Reading side-chain swaps in a minibinder against a YfiR family protein

The binder covers a mostly helical surface on a YfiR family protein from Reichenbachiella, where aromatic and aliphatic side chains lie among lysines, beside a short stretch of strand. The binder is a helical miniprotein of 83 residues.

Target sequence: MKHNKIVFGLALILGILSSFQSQAQESKFKALFIYKFAEYIEWPSGKKNVTVGVAGKSDVSKELSNFAASKGNMTVLDIAGPGDVNKCDIVFLPKSIDNQVSAYNSAIGGKSVLVVSENSDLTGKGSDIGFYLESGKLRFLISEKSIRDKKMIPSSKLLALGKTI

Starting binder sequence: PEEAYRALYRELRRQGASDERARQLVETLRQYQRHLGPYADDEEAFERLVAQGGEEAQQALRQFEILFEWVLDDLLDQVRAAQ

In silico complex, binder last:
């Protein structure tokens, strides 16, 4: 099939040319993953336009806004606190506000709001997805149960890519 | 080696990207590669894992294909948005 040849050829070249470092790209990859989380989760309303709220101060907000400008099916808000969760489908919690996860969960209350944090220790304990680094590579833990309890359905591809807890 | 990046460049041009935009998108893919997976920058290690077979190899292949699909889809969407 044409798809397999493209994947094979590009994999060979990516392996050859991928020696350069860039720590400045981490926020861009988190934004890409958050955008894909929105795409690879089935929302109970069937909506196609997803609102992402970024709590606190984070470079991820700028990178998400860049994706939103090019994609057209995502809205990005900087949110001030837990009172804004009713405006969002996804809430991103930077590491600097880990101590507010309980307040965000209380405000969500079981609504279909995906909580993404930068502290994977909170996955299943307040967040649904948690980013972490493994040997400098961006990874994530994912709590299938907490996502499903809030009436969202994670795709098999999303569960396969993350580390399910 | 460089032939597959040329093939990607040509495909992006065929999808409507300008020369400058296609080159920038190929460079973006190189940057994504540095962050994709434990074997993304070590083809020999990846080939050794795949050659072992079994569940770990199948999982690694599936994860690589999903990540690559995500990056490729994003690049193609950027080309379409620039038209």
């Amino acid at each position: 099939m044409k798809h397999n040849k493209i994947v094979f050829g590009l994999a060979l070249i990516l392996g050859i040319l991928s020696s350069f470092q860039s720590q400045a790209q981490e926020s861009k990859f988190k934004a890409l993953f958050i955008y894909k989380f929105a795409e690879y989760i089935e929302w109970p309303s069937g909506k196609k336009n997803v609102t992402v709220g970024v709590a606190g101060k984070s470079d991820v907000s700028k990178e998400l806004s860049n994706f939103a400008a090019s994609k057209g099916n995502m809205t990005v808000l900087d949110i001030a606190g837990p009172g804004d969760v009713n405006k969002c489908d996804i809430v991103f919690l930077p590491k600097s506000i880990d101590n507010q996860v309980s307040a965000y969960n209380s405000a969500i209350g079981g609504k279909s709001v995906l909580v993404v944090s930068e502290n994977s220790d909170l996955t299943g304990k307040g967040s649904d997805i948690g980013f972490y680094l493994e040997s400098g590579k961006l990874r994530f833990l994912i709590s299938e149960k907490s996502i499903r309890d809030k009436k969202m359905i994670p795709s098999s591809k999303l569960l396969a890519l993350g580390k399910t807890i | 080696p460089e032939e597959a990046y040329r093939a990607l460049y040509r495909e992006l041009r065929r999808q409507g990207a300008s020369d400058e935009r296609a080159r920038q998108l190929v460079e973006t893919l190189r940057q994504y590669q540095r962050h994709l997976g434990p074997y993304a920058d070590d083809e020999e290690a990846f080939e050794r894992l795949v050659a072992q077979g079994g569940e770990e190899a199948q999982q690694a292949l599936r994860q690589f294909e999903i990540l690559f699909e995500w990056v490729l889809d994003d690049l193609l969407d950027q080309v379409r948005a620039a038209q």

Every structure and effect described here comes from computation, and none has been measured. Each trial makes one or more swaps in the template, the best binder so far, and is judged against it.

Trial 1. What does Ile66Gln do in helix 4?

Prediction: The swap is expected to hurt. Ile66 rests against the target's Lys157 and Leu161, whereas the glutamine variant cannot be placed on the target with confidence. Its contacts are therefore unknown, though a polar amide is plausibly a poor substitute for a branched hydrocarbon here. The template keeps Ile66.

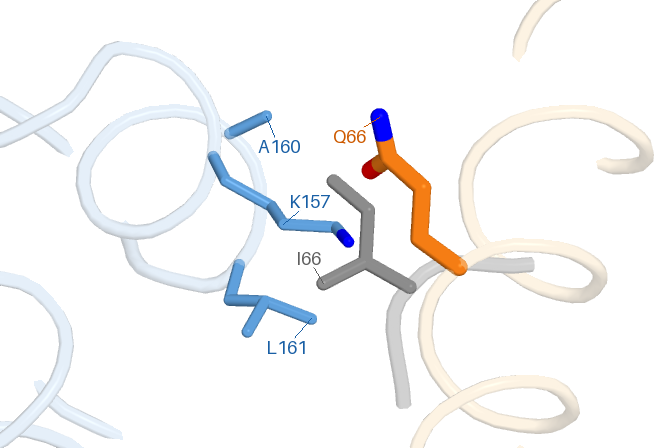
Ile66Gln is shown with the old side chain in gray, the new one in orange, and target residues Lys157, Ala160 and Leu161 in blue. Only one of the repeated predictions is pictured each time, with dashes for its possible hydrogen bonds; the text goes by what most predictions agree on, which may be fewer bonds.

Trial 2. How does Leu36Ile fare in helix 2?

Prediction: It is predicted to be neutral. Both residues make a backbone hydrogen bond to target Arg139. Isoleucine adds contact with the target's Phe29 and Phe33, but the binder shifts and its Tyr32 leaves target Leu32. The gains and losses may cancel, and Leu36 stays.

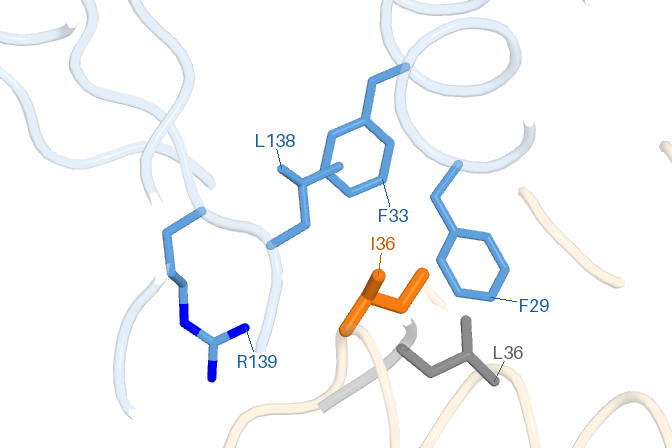
Leu36Ile is shown with target Phe29, Phe33, Leu138 and Arg139.

Trial 3. What follows from Asp74Val in helix 4?

Prediction: This swap is expected to enhance affinity greatly. Asp74 touches target Leu32 and forms a salt bridge with target Lys71. Valine gives up that bridge and nestles against the target's Leu32, Tyr35 and Phe67, which suggests that this patch suits a small nonpolar group much better than a carboxylate. As the binder resettles, its Trp70 reaches target Leu158 and its Ala81 meets target Ser70, while its Leu67 eases away from target Phe33 and Leu161. Val74 enters the template.

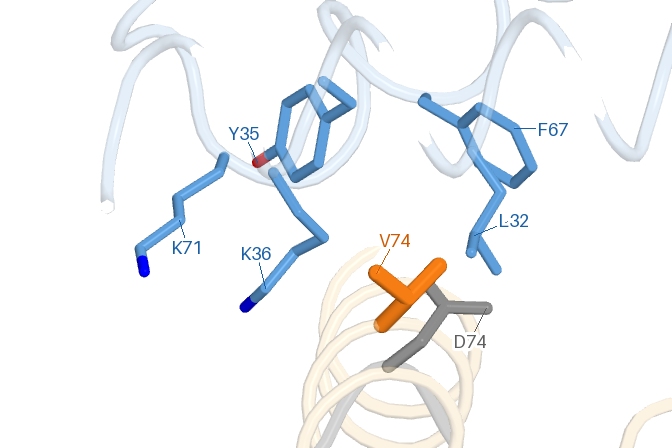
Asp74Val appears among target Leu32, Tyr35, Lys36, Phe67 and Lys71.

Trial 4. What is the effect of Arg62Pro in helix 4?

Prediction: The variant is a far poorer predicted binder. Arg62 only grazes target Ala160, and with proline no reliable placement emerges. Losing so faint a contact hardly explains the result. More likely, proline disturbs the helix, since it lacks the amide hydrogen needed for helical hydrogen bonding. Arg62 is retained.

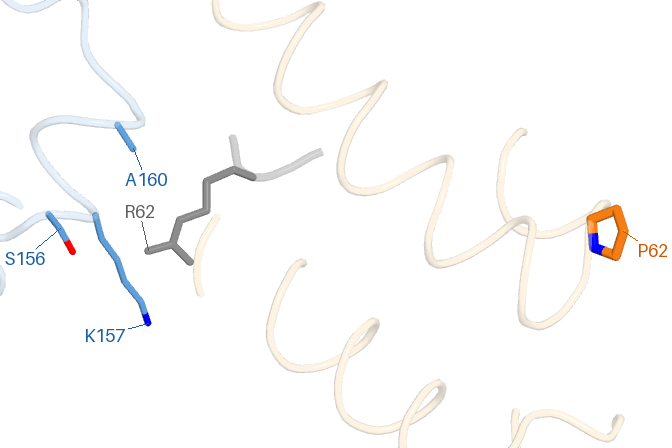
Arg62Pro, with the variant laid onto the earlier design's pose, is shown near target Ser156, Lys157 and Ala160.

Trial 5. How does the design respond to Leu67Ala in helix 4?

Prediction: The swap is predicted to be strongly deleterious. Leu67 brushes the target's Phe33 and Leu161, and alanine keeps only a faint touch on Leu161, while binder Trp70 gains contact with target Phe37. These small differences do not account for the size of the effect. Leucine may instead support the binder's own packing, and it remains in the template.

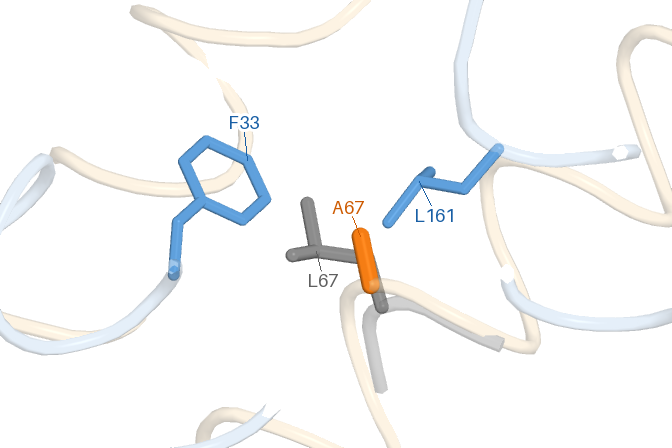
Leu67Ala is shown beside target Phe33 and Leu161.

Trial 6. What does Ala40Gly do in the loop after helix 2?

Prediction: It is expected to help. The backbone of Ala40 hydrogen-bonds to target Lys137, which glycine scarcely reaches, and binder Arg34 loses its backbone hydrogen bond to the same lysine. The contacts thus offer no explanation, although glycine's wider range of backbone angles may let the loop relax. Gly40 is carried forward with Val74.

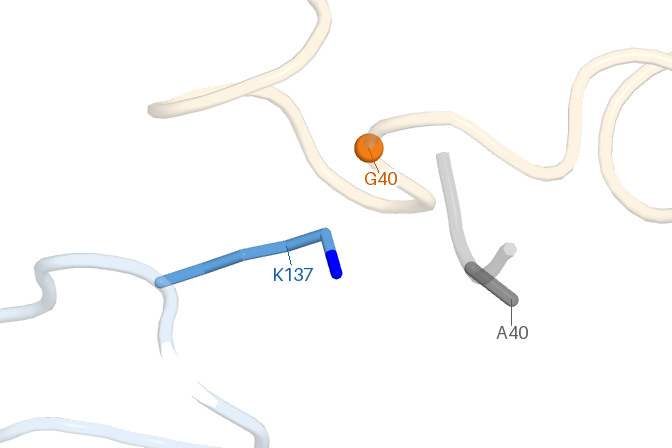
Ala40Gly, with the old binder laid onto the new pose, is shown near target Lys137.

Trial 7. How does Val74Phe fare in helix 4?

Prediction: Phenylalanine is expected to reduce affinity. It keeps valine's contacts with the target's Leu32 and Phe67 but loses Tyr35, and the binder moves on the surface. The ring is probably too bulky to sit as valine does, so nonpolar character alone seems insufficient. Val74 stays.

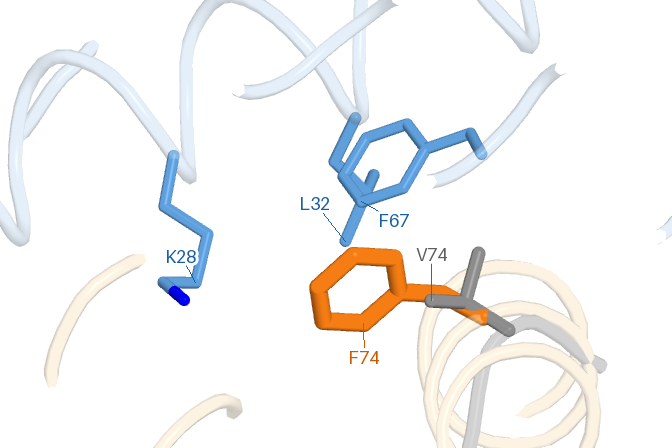
Val74Phe, with the old binder laid onto the new pose, is shown with target Lys28, Leu32 and Phe67.

Trial 8. What does Arg62Pro do now that the template carries Gly40?

Prediction: Again it is expected to hurt badly. In this template Arg62 lies against target Ala160, while proline makes no lasting contact with the target. Binder Asp41 also loses its salt bridge to target Lys137, and binder Gln78 parts from target Phe67. Such distant losses fit the idea of a distorted helix. The template is unchanged.

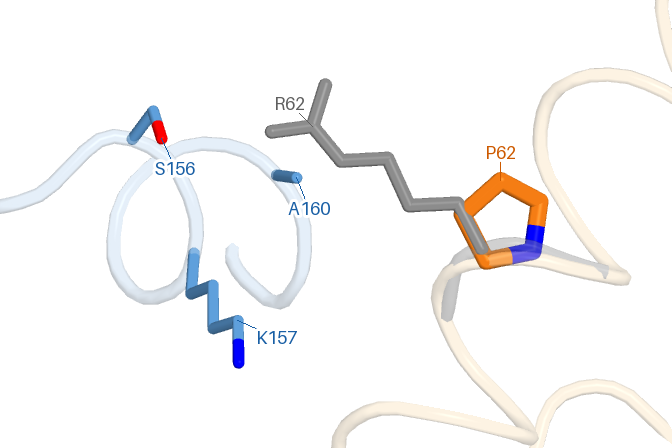
Arg62Pro appears beside target Ser156, Lys157 and Ala160.

Trial 9. What comes of His35Asn in helix 2?

Prediction: The variant is about as good a predicted binder as the template. Histidine and asparagine both lean on target Phe29, so this contact does not appear to need the imidazole ring. The template keeps His35.

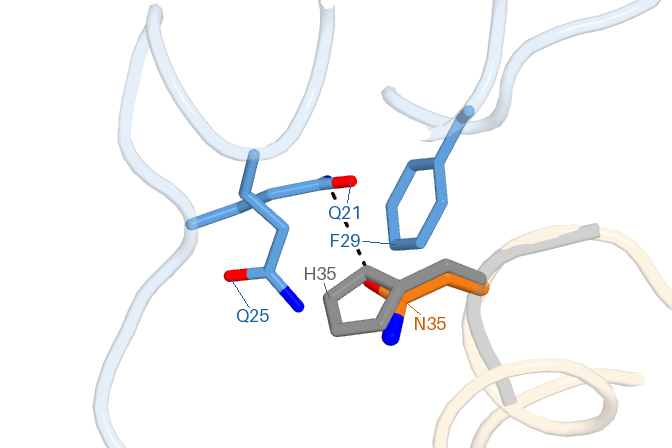
His35Asn, with the old binder laid onto the new pose, is shown with target Gln21, Gln25 and Phe29.

Trial 10. What is the effect of Val74Leu in helix 4?

Prediction: Leucine is predicted to be deleterious. It meets the target's Leu32, Tyr35 and Phe67 as valine does and also reaches Lys36, but binder Gln78 loses touch with target Phe67. Together with the phenylalanine result, this suggests that a compact fit matters more here than extra reach. Val74 is kept.

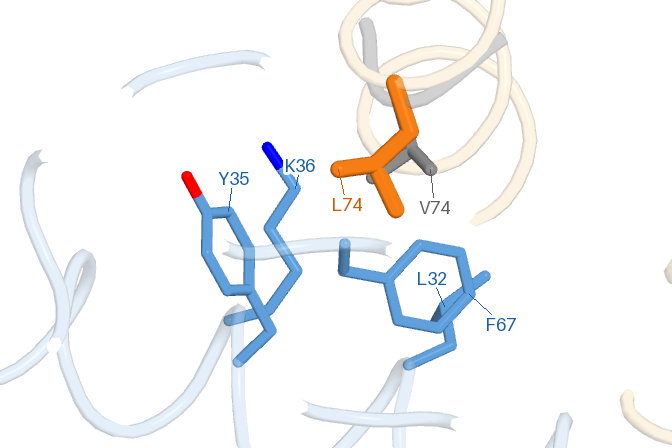
Val74Leu is shown among target Leu32, Tyr35, Lys36 and Phe67.

Trial 11. How does the design respond to Arg34Pro in helix 2?

Prediction: The swap is expected to reduce affinity sharply. Either residue only skims target Lys137, but the binder shifts, and its Leu36 loses contact with target Phe33 and Leu138 along with the backbone hydrogen bond to target Arg139. New contacts from binder Leu67 to target Phe33 and Leu161, and from binder Trp70 to target Leu32, do not compensate. Proline probably deforms the turn of helix that presents Leu36. Arg34 stays.

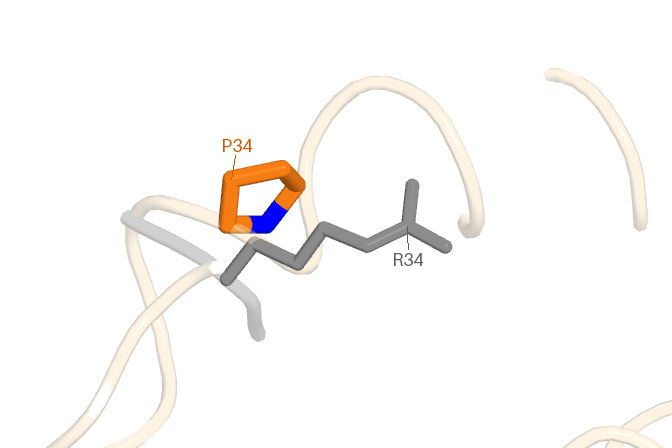
Arg34Pro is shown with no target residue near enough to be drawn.

Trial 12. What does Arg62Glu do in helix 4?

Prediction: Reversing the charge is predicted to be neutral. Glutamate touches target Ala160 more lightly than arginine does. Elsewhere, binder Gln24 gains contact with target Leu14, and binder Trp70 loses target Leu158. This tolerance supports the inference that proline's cost at position 62 comes from the backbone and has little to do with losing arginine. The swap is not carried forward.

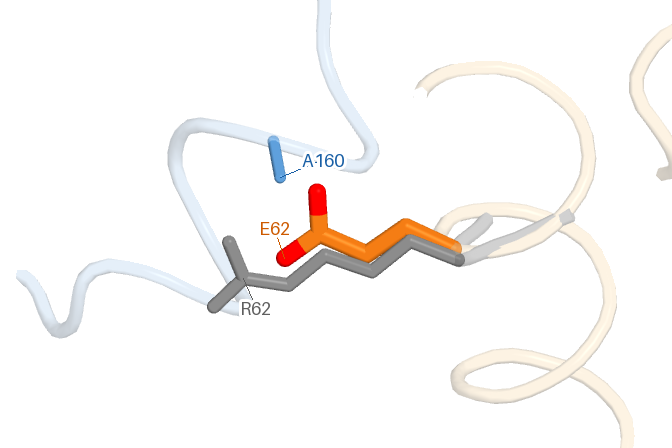
Arg62Glu, with the old binder laid onto the new pose, is shown next to target Ala160.

Trial 13. How does Trp70Phe fare in helix 4?

Prediction: It gives a poorer predicted binder. Trp70 spans the target's Phe33, Lys36, Tyr40, Leu158 and Leu161. Phenylalanine keeps all of these except Phe33, and binder Gln78 comes away from target Phe67. The broader indole seems better able to cover this site, and Trp70 is retained.

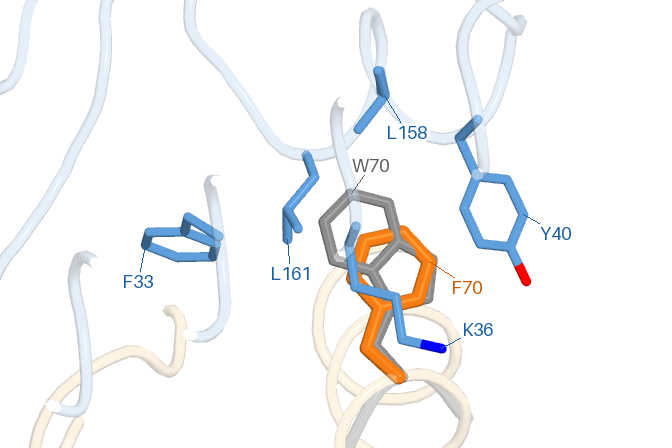
Trp70Phe appears among target Phe33, Lys36, Tyr40, Leu158 and Leu161.

Trial 14. What follows from Asp41Glu/Gln63Arg, in a loop and helix 4 respectively?

Prediction: Together the swaps are expected to hurt. Glu41 preserves the salt bridge to target Lys137. Arg63, like glutamine, hydrogen-bonds to the backbone of target Ala160 and lies against target Leu161. The unchanged contacts leave the result unexplained, and neither swap can be blamed alone. Neither enters the template.

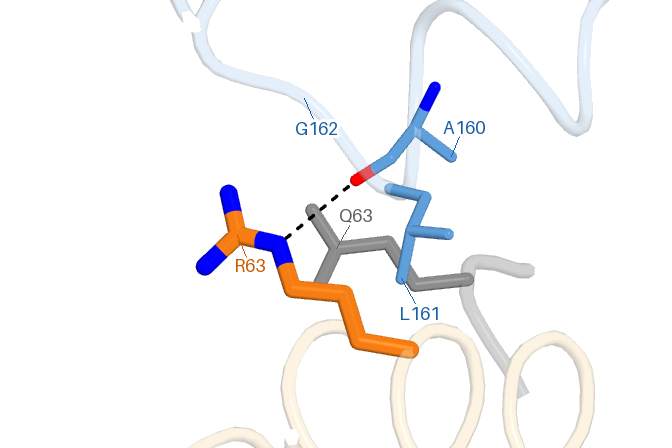
Gln63Arg is shown with target Ala160, Leu161 and Gly162.

Trial 15. What comes of Leu29Met/Leu36Met, both in helix 2?

Prediction: The pair is predicted to be beneficial. Binder position 29 has no persistent contact with the target before or after. Met36 keeps leucine's contacts with target Phe29 and Phe33 and its backbone hydrogen bond to target Arg139, while trading target Leu138 for Leu32. The binder's Gln78 and Ala81 lose touch with target Phe67 and Ser70, respectively. Flexible methionine may fit the nonpolar patch better than branched leucine or isoleucine, but Met29 could also act within the binder, so the credit cannot be divided. Both swaps are kept.

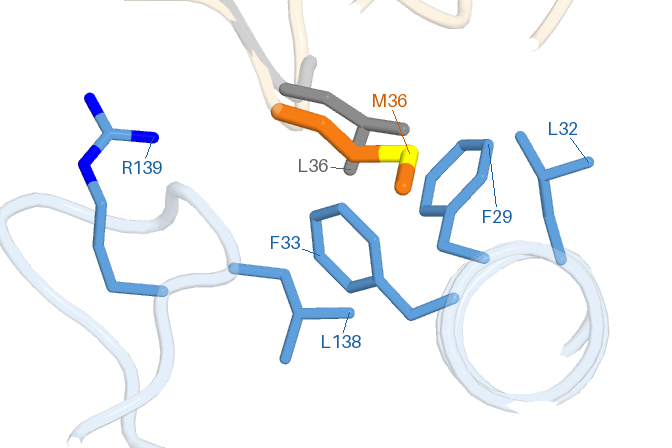
Leu36Met is shown with target Phe29, Leu32, Phe33, Leu138 and Arg139.

The best design of the series carries Leu29Met/Leu36Met/Ala40Gly/Asp74Val. It is a far better predicted binder than the starting design, and its interface is modelled with confidence.

Best binder sequence: PEEAYRALYRELRRQGASDERARQLVETMRQYQRHMGPYGDDEEAFERLVAQGGEEAQQALRQFEILFEWVLDVLLDQVRAAQ

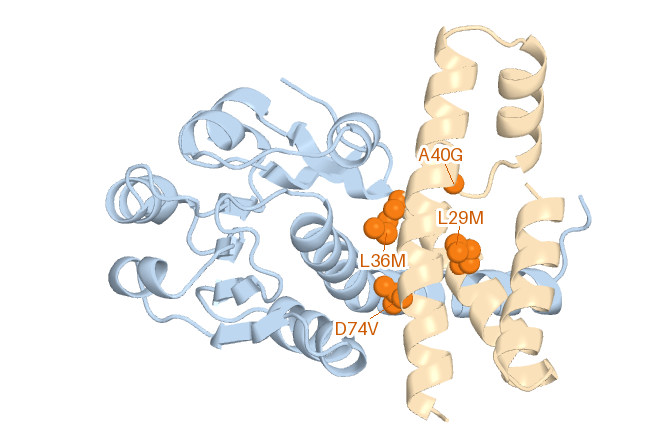
The whole final complex is shown with the target in pale blue, the binder in pale orange, and the side chains that differ from the start as orange spheres.

Against this target, the predictions favor a well-fitted nonpolar face on binder helix 4. Position 74 does best with compact valine against the target's Leu32, Tyr35 and Phe67, position 70 with tryptophan's broad ring, and positions 66 and 67 with isoleucine and leucine. On helix 2, Tyr32 and a nonpolar residue at 36 cover the target patch formed by Phe29, Leu32 and Phe33. The favored version pairs Met36 with Met29 and has glycine at loop position 40.

Polar contacts surround this core in the model, though their individual worth is untested. The backbone of binder residues 35 to 37 hydrogen-bonds to target Leu138 and Arg139, and binder Gln63 to the backbone of target Ala160. The binder's Glu69, Asp73 and Asp77 form salt bridges with target lysines.

The predictions tolerate asparagine at binder position 35 and glutamate at 62. They disfavor proline at helical positions 34 and 62, aspartate or anything as large as leucine at 74, polar glutamine at 66, and smaller side chains at 67 and 70.